# Editing a nanobody against Gallaecimonas YfcL

The target is the YfcL protein from Gallaecimonas: MAYQQFLDNIQTQLDDLVVTGSDDDLFASGYLQGHVSLSAGQYELEETEPQVAELKVRVKASLNKAIEAGELNPQDQALVVGLWERVSQ

The starting binder is a nanobody (VHH): QVQLVETGGGLVQAGGSLRLSCVASGGTSGIFRMGWFRQAPGKERDFVAGILLGSDFTYYQDSVKGRFTISRDNAKNTVYLQMNSLKPEDTAVYYCKAVLDDEDDPGVEDYVWGRGTLVTVSS

Folding the sequences together gives this model.
């Protein structure tokens, strides 16, 4: 799968959730979108060809760092990680 | 027993600004997210803005992005909604909501709502 198409597919799924979702869905999609966008932006500044597999590693590391910093309680962690697993297939 | 009290509502002309406050009292240590919702006459209660207390991450309904800012003052147990560039369609009762951990069922959240504060934006 092309790198940009992967990002576009994630964005489409997150946008759809915001239109029809609960406040938990708005939280989880917005929070995850921030981590994906930051990771992708930093990765794309490097002088290497971006790959989907490497982006997934970076997003997971970014989420894990936030969890270890205590940003999410267990309920919110489950929402965000679960959403990431669904949209990153 | 968490209780939420909203203040700051009122009548304002289109293009104007208001700042809403939500003061939390009681056993507030379990609150991990707070937010603002609004209910216009004849409509469902809609999400406006939220804040994650663990990191100060904020998120907004698209229609208010760039005009409204949610923030907090942890020392006062207070969450604010700064509303700028107000439009008649922003007219609603604004409610504060707190989301708490459910100790007995981690898949279920406990919610507390305030009584609301009326915002009227005239053209």
């Amino acid at each position: 799968m092309a790198y940009q198409q992967f990002l576009d597919n994630i964005q489409t799924q997150l946008d759809d959730l915001v239109v029809t979702g609960s406040d938990d869905d708005l939280f989880a999609s917005g929070y995850l979108q921030g981590h994906v966008s930051l990771s992708a932006g930093q990765y794309e500044l490097e002088e290497t060809e971006p790959q989907v597999a490497e982006l997934k590693v970076r997003v997971k590391a970014s989420l894990n760092k936030a969890i270890e910093a205590g940003e999410l309680n267990p309920q919110d962690q489950a929402l965000v990680v679960g959403l990431w697993e669904r949209v990153s297939q | 027993q968490v209780q939420l009290v909203e203040t700051g509502g009122g009548l304002v002309q289109a293009g104007g600004s208001l700042r809403l406050s939500c003061v939390a009292s009681g056993g507030t240590s379990g609150i991990f997210r707070m937010g603002w919702f609004r209910q216009a006459p004849g409509k469902e209660r809609d999400f406006v803005a939220g804040i994650l207390l663990g990191s100060d991450f904020t998120y907004y309904q698209d229609s208010v992005k760039g005009r409204f800012t949610i923030s907090r003052d942890n020392a006062k147990n207070t969450v604010y909604l700064q509303m700028n560039s107000l439009k008649p369609e922003d007219t609603a009762v604004y409610y504060c909501k707190a989301v708490l951990d459910d100790e007995d069922d981690p898949g279920v959240e406990d919610y507390v709502w305030g009584r609301g504060t009326l915002v009227t934006v005239s053209s």

The site on YfcL has two parts. One centres on helical residues, where acidic D23 and D24 lie beside a largely nonpolar surface of L26, F27, G30 and Y31. The other runs from a loop at G70 to N73 into a helix bearing Q75 and D76.

In the starting binder, L52, F57 and Y59 of CDR2 cover the nonpolar surface, and framework F37 and F47 rest against target D23. Binder R33 and K97 form salt bridges with the acidic residues, and all three CDR loops reach the second part of the site. Numbering is sequential along each chain and follows no antibody scheme. All structures and binding outcomes here are computed predictions, not measurements.

## R33->N and D105->L

The first candidate combines R33->N in CDR1 with D105->L in CDR3. Binder R33 forms salt bridges with target D24 and D76 and lies against F27, while D105 has no persistent contact. Judged against the starting design, the pair confers greatly diminished predicted binding.

The candidate cannot be placed reliably on the target. A likely cause is that short, neutral asparagine cannot pair with the acids as arginine does, although the two edits are not separated.

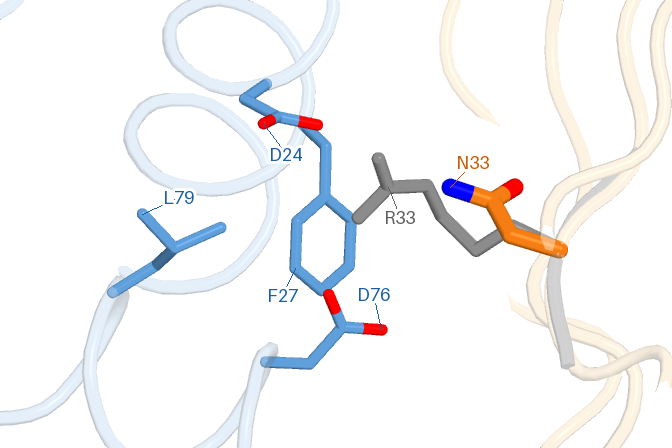
R33->N is overlaid on the earlier pose near target D24, F27 and D76, with the old side chain gray, the new one orange and target residues blue. Throughout, dashed lines are the polar contacts of just the one model drawn; the text goes by what most predictions agree on, which may be fewer bonds.

## F32->L and F57->M

Two aromatic rings give way to nonaromatic, hydrophobic side chains. F32 in CDR1 touches target N73 and D76, and F57 in CDR2 covers target F27, G30 and Y31. Introduced into this binder, the edits are a major setback for predicted binding.

No dependable bound arrangement emerges. Hydrophobicity alone may not replace a flat ring at one or both positions.

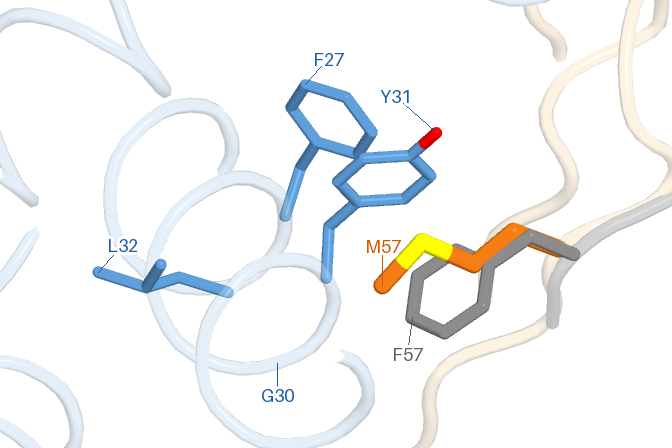
F57->M is overlaid on the earlier pose beside target F27, G30 and Y31.

## G54->D and D101->A

This candidate adds an acid to CDR2 and removes one from CDR3. Binder G54 only grazes target G70 and E71, while D101 hydrogen-bonds to target N73. Predicted affinity after these edits stands below that of the starting design.

The new contacts are uncertain. Aspartate at position 54 may be repelled by target E71, and alanine cannot keep the side-chain hydrogen bond, so either edit could be responsible.

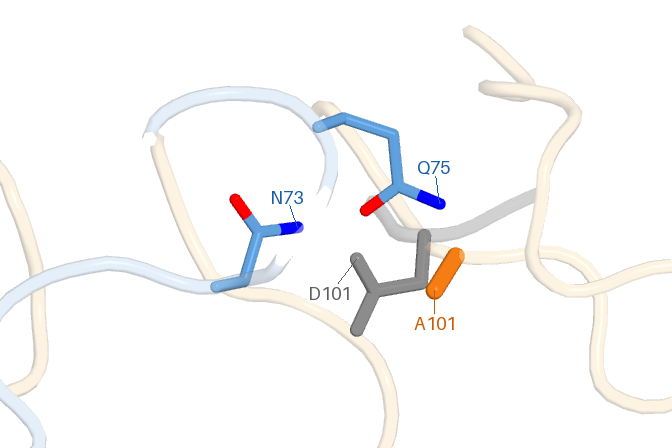
D101->A is shown with target N73 and Q75.

## Y59->F

Y59 in CDR2 rests on target L26 and F27, and this edit removes only its hydroxyl. When Y59->F is introduced into the starting design, predicted binding is greatly weakened.

The model gives no trustworthy pose. The starting contacts do not explain so large a loss, since the ring remains, but the result suggests a polar role for the hydroxyl.

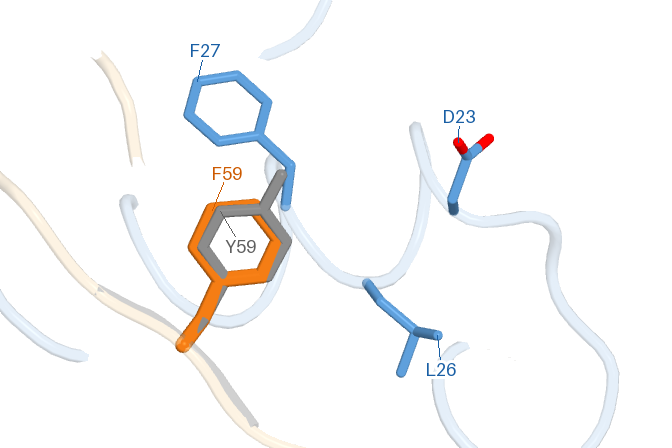
Y59->F is overlaid on the earlier pose near target D23, L26 and F27.

## F57->E and Y59->R

Charged residues replace two CDR2 aromatics that together cover target L26, F27, G30 and Y31. Judged against the starting design, the pair confers sharply diminished binding in the prediction.

The complex has no well-defined arrangement. Burying charges against a nonpolar surface strips them of water with little in return, which plausibly adds to the cost of losing the rings.

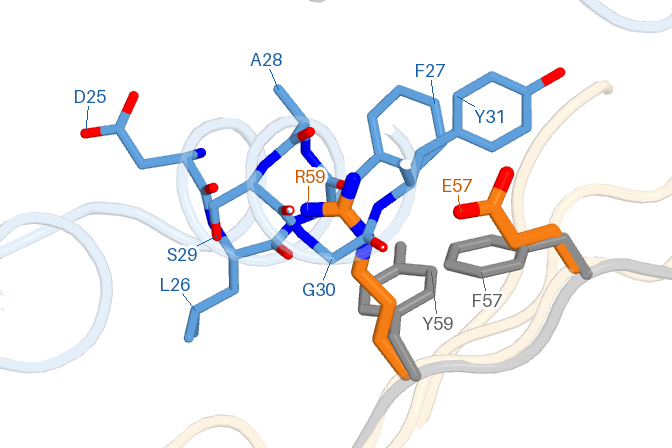
F57->E and Y59->R are overlaid on the earlier pose along target D25 to Y31.

## V108->T

V108 in CDR3 makes only glancing contact with target Q75, and threonine is a polar residue of similar shape. Introduced into this binder, V108->T is an essentially neutral change for predicted binding.

T108 brushes target Q75 just as lightly, suggesting that this peripheral position contributes little with either side chain. The edit is not carried forward.

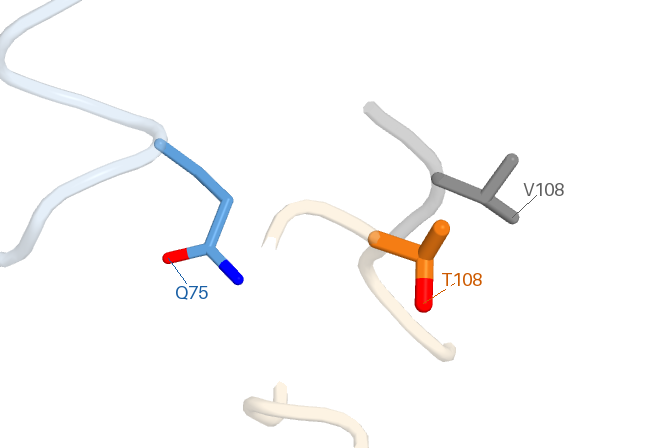
V108->T is shown beside target Q75.

## F57->Y

This edit adds a hydroxyl to the binder ring that lies over target F27, G30 and Y31. Computed affinity after F57->Y stands far below that of the starting design.

No reliable placement is found. A glycine in a helix, such as target G30, leaves a shallow hollow that a ring can fill closely. That fit may offer the hydroxyl neither room nor a hydrogen-bond partner.

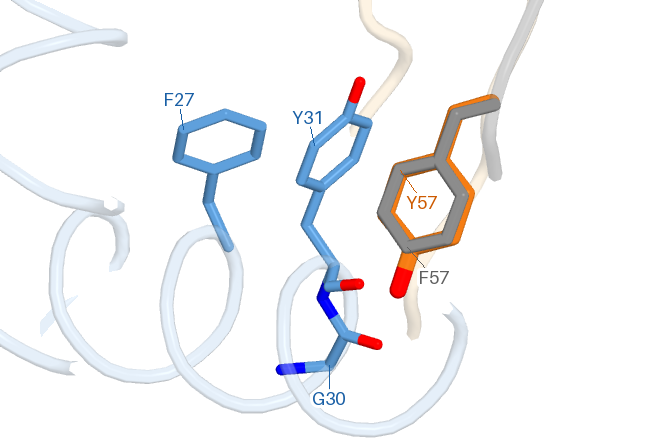
F57->Y is shown with target F27, G30 and Y31.

## F32->Y and E109->Y

Tyrosine enters both CDR1 and CDR3. Binder F32 contacts target N73 and D76, while E109 touches target Q75 and sits near the like charges of D24 and D76. When these edits are introduced into the starting design, modelled binding is severely weakened.

The new contacts cannot be assigned. Removing the charge at position 109 should ease repulsion, so added bulk at either position is a more plausible cause.

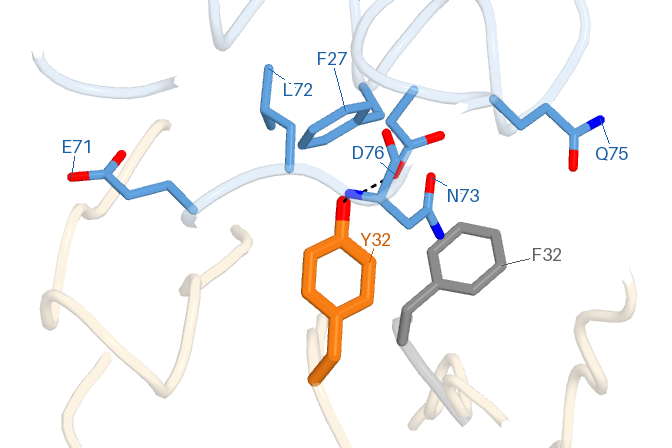
F32->Y is shown among target F27, L72, N73 and D76.

## S55->R and D101->N

S55 in CDR2 lies against target E71, and D101 in CDR3 hydrogen-bonds to target N73. Both edits shift the binder's charge in the positive direction. Judged against the starting design, they confer improved predicted binding, and this candidate becomes the best design so far.

R55 lies along target E71, forms a salt bridge with it and hydrogen-bonds to target H35. N101 touches target N73 without the earlier hydrogen bond. Elsewhere, binder F32 trades contact with target D76 for L72, and framework Q61 gains a hydrogen bond to the backbone of target G21. Less negative charge probably suits this acidic site, but neither edit can be credited alone.

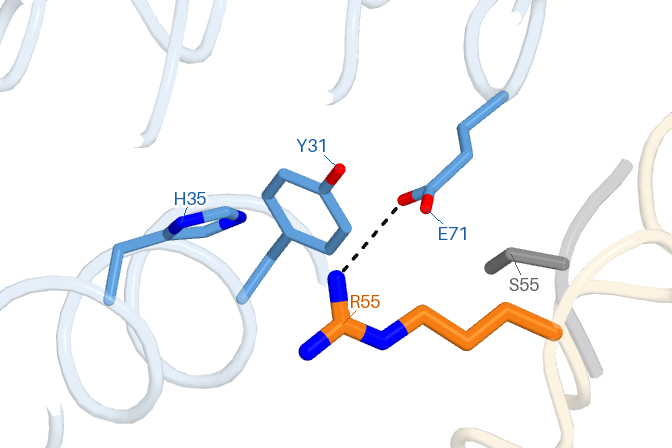
S55->R is shown with target Y31, H35 and E71.

## Y59->R

Arginine replaces binder Y59, which contacts target L26 and F27, this time with F57 intact. Introduced into the best design so far, Y59->R is a large setback for expected binding.

The candidate adopts no convincing pose. Although the site is acidic overall, this position appears to need tyrosine's particular shape and chemistry more than a positive charge.

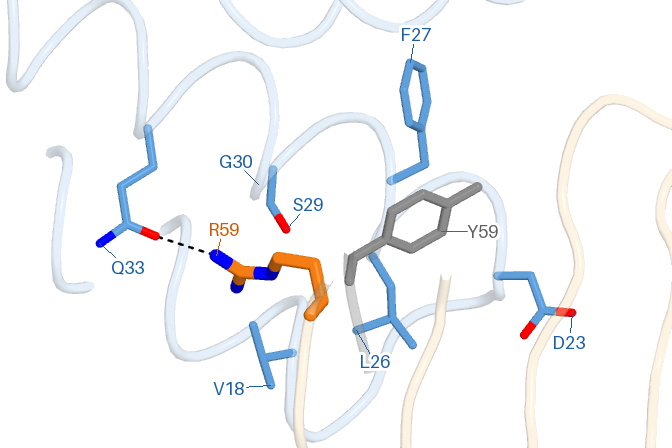
Y59->R is shown near target D23, L26, F27 and G30.

## R55->I

Binder R55 makes a salt bridge with target E71 and a hydrogen bond to target H35. Isoleucine is shorter, branched and nonpolar. Predicted affinity after R55->I stands above that of the best design so far, and the edit is kept.

I55 stays against target E71, with both polar interactions gone. The contacts do not explain the gain. One possibility is that exposed polar bonds are worth little in competition with water, while a less flexible side chain gives up less freedom on binding.

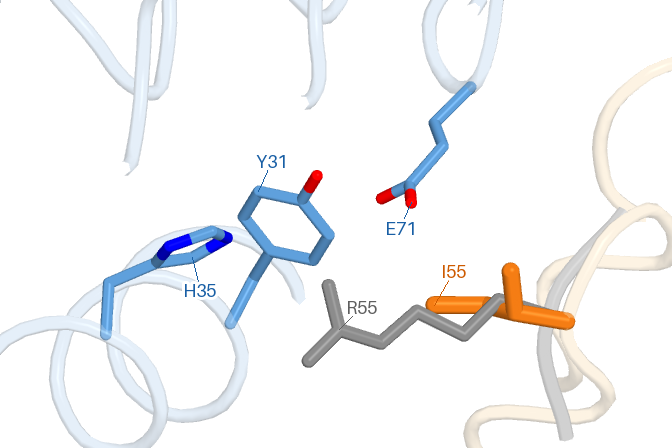
R55->I is shown with target Y31, H35 and E71.

## G54->S

Serine adds a small polar side chain at binder G54, which has no lasting target contact in the current design. When G54->S is introduced into the best design so far, predicted binding is improved, and the edit is carried forward.

S54 touches target E71 and hydrogen-bonds to its backbone, which probably secures CDR2 against the target loop. Unlike the aspartate tried earlier alongside D101->A, serine brings no negative charge toward that glutamate.

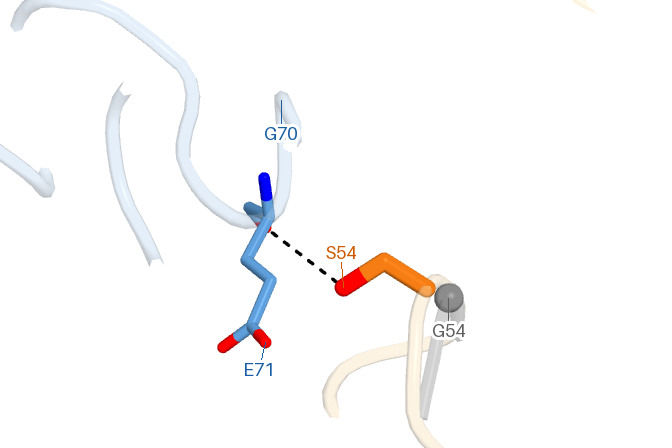
G54->S is shown beside target G70 and E71.

## E103->P and E109->S

Two glutamates leave CDR3. Binder E103 has no regular contact with the target, and E109 rests against target Q75. Judged against the best design so far, the pair confers improved computed binding, and both edits are retained.

S109 still touches target Q75, adds a backbone hydrogen bond with it and hydrogen-bonds to target N73. Binder Y111 also gains a hydrogen bond to target Q75, while P103 makes no steady contact. The new bonds cluster around position 109, but proline may help by stiffening the loop, and both edits remove negative charge, so their shares are unresolved.

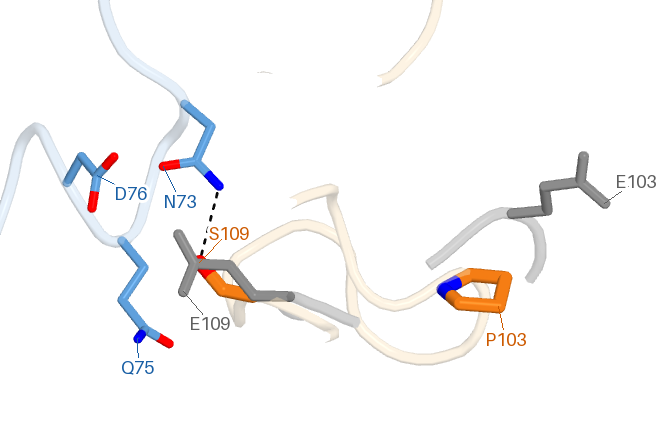
E103->P and E109->S are shown with target N73, Q75 and D76.

## Y111->R

Arginine replaces Y111, the CDR3 residue that now hydrogen-bonds to target Q75. Introduced into this binder, Y111->R is a setback for predicted binding, and tyrosine stays.

R111 forms a salt bridge with target D24 in place of that hydrogen bond. However, binder R33 loses a salt bridge it has by now acquired with target D23, and binder F32 and L52 both lose contact with target L72. The new charge pair seems to come at the cost of the surrounding fit.

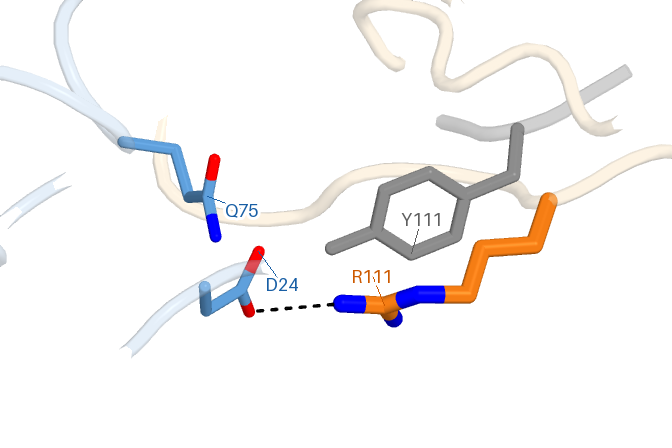
Y111->R is shown with target D24 and Q75.

## F57->I and Y59->N

Smaller side chains replace both CDR2 rings. Binder F57 covers target F27, G30 and Y31, while Y59 contacts target L26 and F27 and now also hydrogen-bonds to D23. Modelled affinity after these edits stands far below that of the best design so far.

The binder's placement is unresolved. Isoleucine remains hydrophobic and asparagine can hydrogen-bond, but the pair probably lacks the broad surface needed to cover the helix.

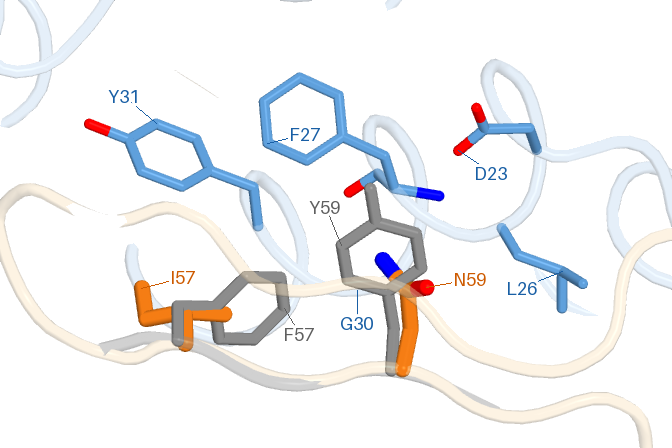
F57->I and Y59->N are overlaid on the earlier pose near target D23, L26, F27, G30 and Y31.

## Y59->D

Aspartate replaces the binder tyrosine that bonds to target D23 and lies on L26 and F27. When Y59->D is introduced into the best design so far, predicted binding is greatly weakened.

No dependable complex results. The edit removes the ring and probably sets a negative charge near target D23. Together with the phenylalanine and arginine results, it suggests that both ring and hydroxyl matter.

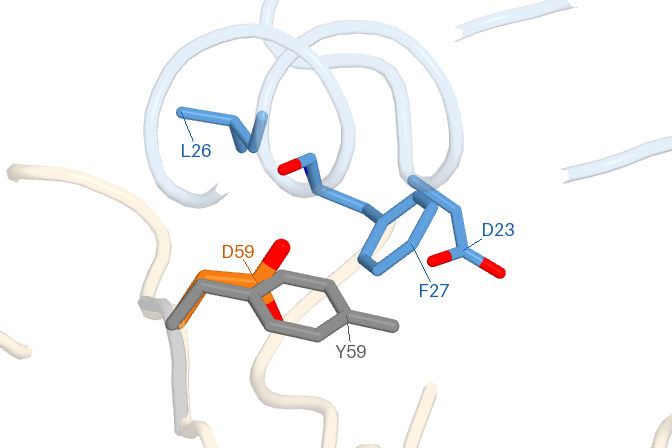
Y59->D is overlaid on the earlier pose beside target D23, L26 and F27.

## Y59->P and S109->E

This candidate puts proline at binder position 59 and restores glutamate at 109. Y59 engages target D23, L26 and F27, and S109 hydrogen-bonds with target N73 and Q75. Judged against the best design so far, the pair confers much diminished predicted binding.

The pose is too uncertain to give contacts. Proline removes the aromatic ring and may distort the backbone, while glutamate returns a charge near target D24 and D76. Both could contribute.

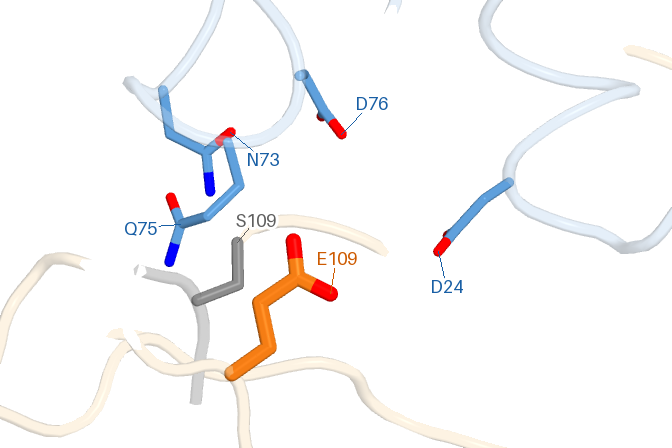
S109->E is shown with target D24, N73, Q75 and D76.

## R33->M and N101->Q

Methionine replaces binder R33, which pairs with target D23, D24 and D76 and touches F27. Glutamine lengthens binder N101, which now hydrogen-bonds to target N73. Introduced into this binder, the edits are a severe setback for predicted binding.

The candidate has no reliable bound position. Methionine keeps much of arginine's length without its charge, so the lost salt bridges are a likely cause, though N101->Q may share the cost.

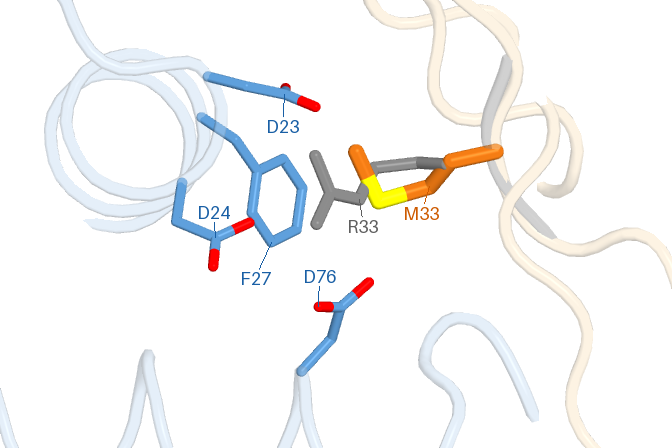
R33->M is overlaid on the earlier pose among target D23, D24, F27 and D76.

## The design with G54->S, S55->I, D101->N, E103->P and E109->S

The best design overall is: QVQLVETGGGLVQAGGSLRLSCVASGGTSGIFRMGWFRQAPGKERDFVAGILLSIDFTYYQDSVKGRFTISRDNAKNTVYLQMNSLKPEDTAVYYCKAVLNDPDDPGVSDYVWGRGTLVTVSS

It is predicted to bind far better than the starting design, and its interface is modelled with confidence.

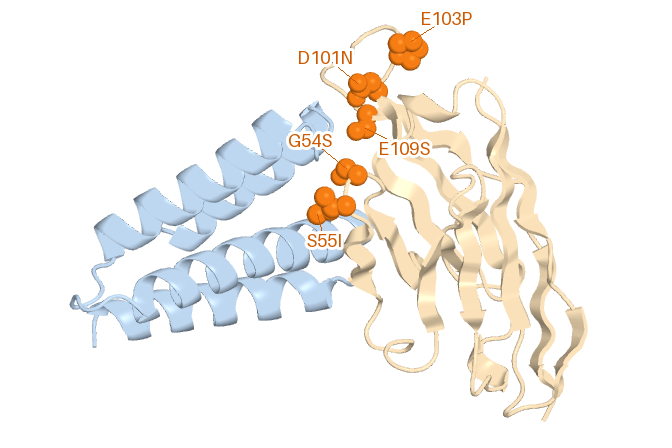
The whole final complex is shown with the target pale blue, the binder pale orange and the side chains that differ from the start as orange spheres.

## What YfcL wants from a binder

The predictions favor an aromatic core over target L26, F27, G30 and Y31, with phenylalanine at binder position 57 and tyrosine at 59. Even adding or removing a hydroxyl there is very costly. They also favor keeping binder R33 against target D23, D24 and D76, although it is only ever replaced alongside another edit. Binder F32 is likewise changed only in pairs, and F37, F47, L52, Q61 and K97 make contacts whose importance is untested.

The predicted gains come mainly around target E71 to Q75. They favor a small hydrogen-bonding serine at binder position 54 and a nonpolar isoleucine at 55. As parts of paired edits, they favor uncharged N101, P103 and S109 in place of CDR3 acids, and Y111 is best kept as a partner for target Q75.

The predictions argue against altering the CDR2 rings, removing the charge at position 33 or placing acids near the target's own. They do not favor positive charge everywhere: arginine forms a salt bridge at binder position 55 or 111, yet isoleucine and tyrosine, respectively, give better predicted binding.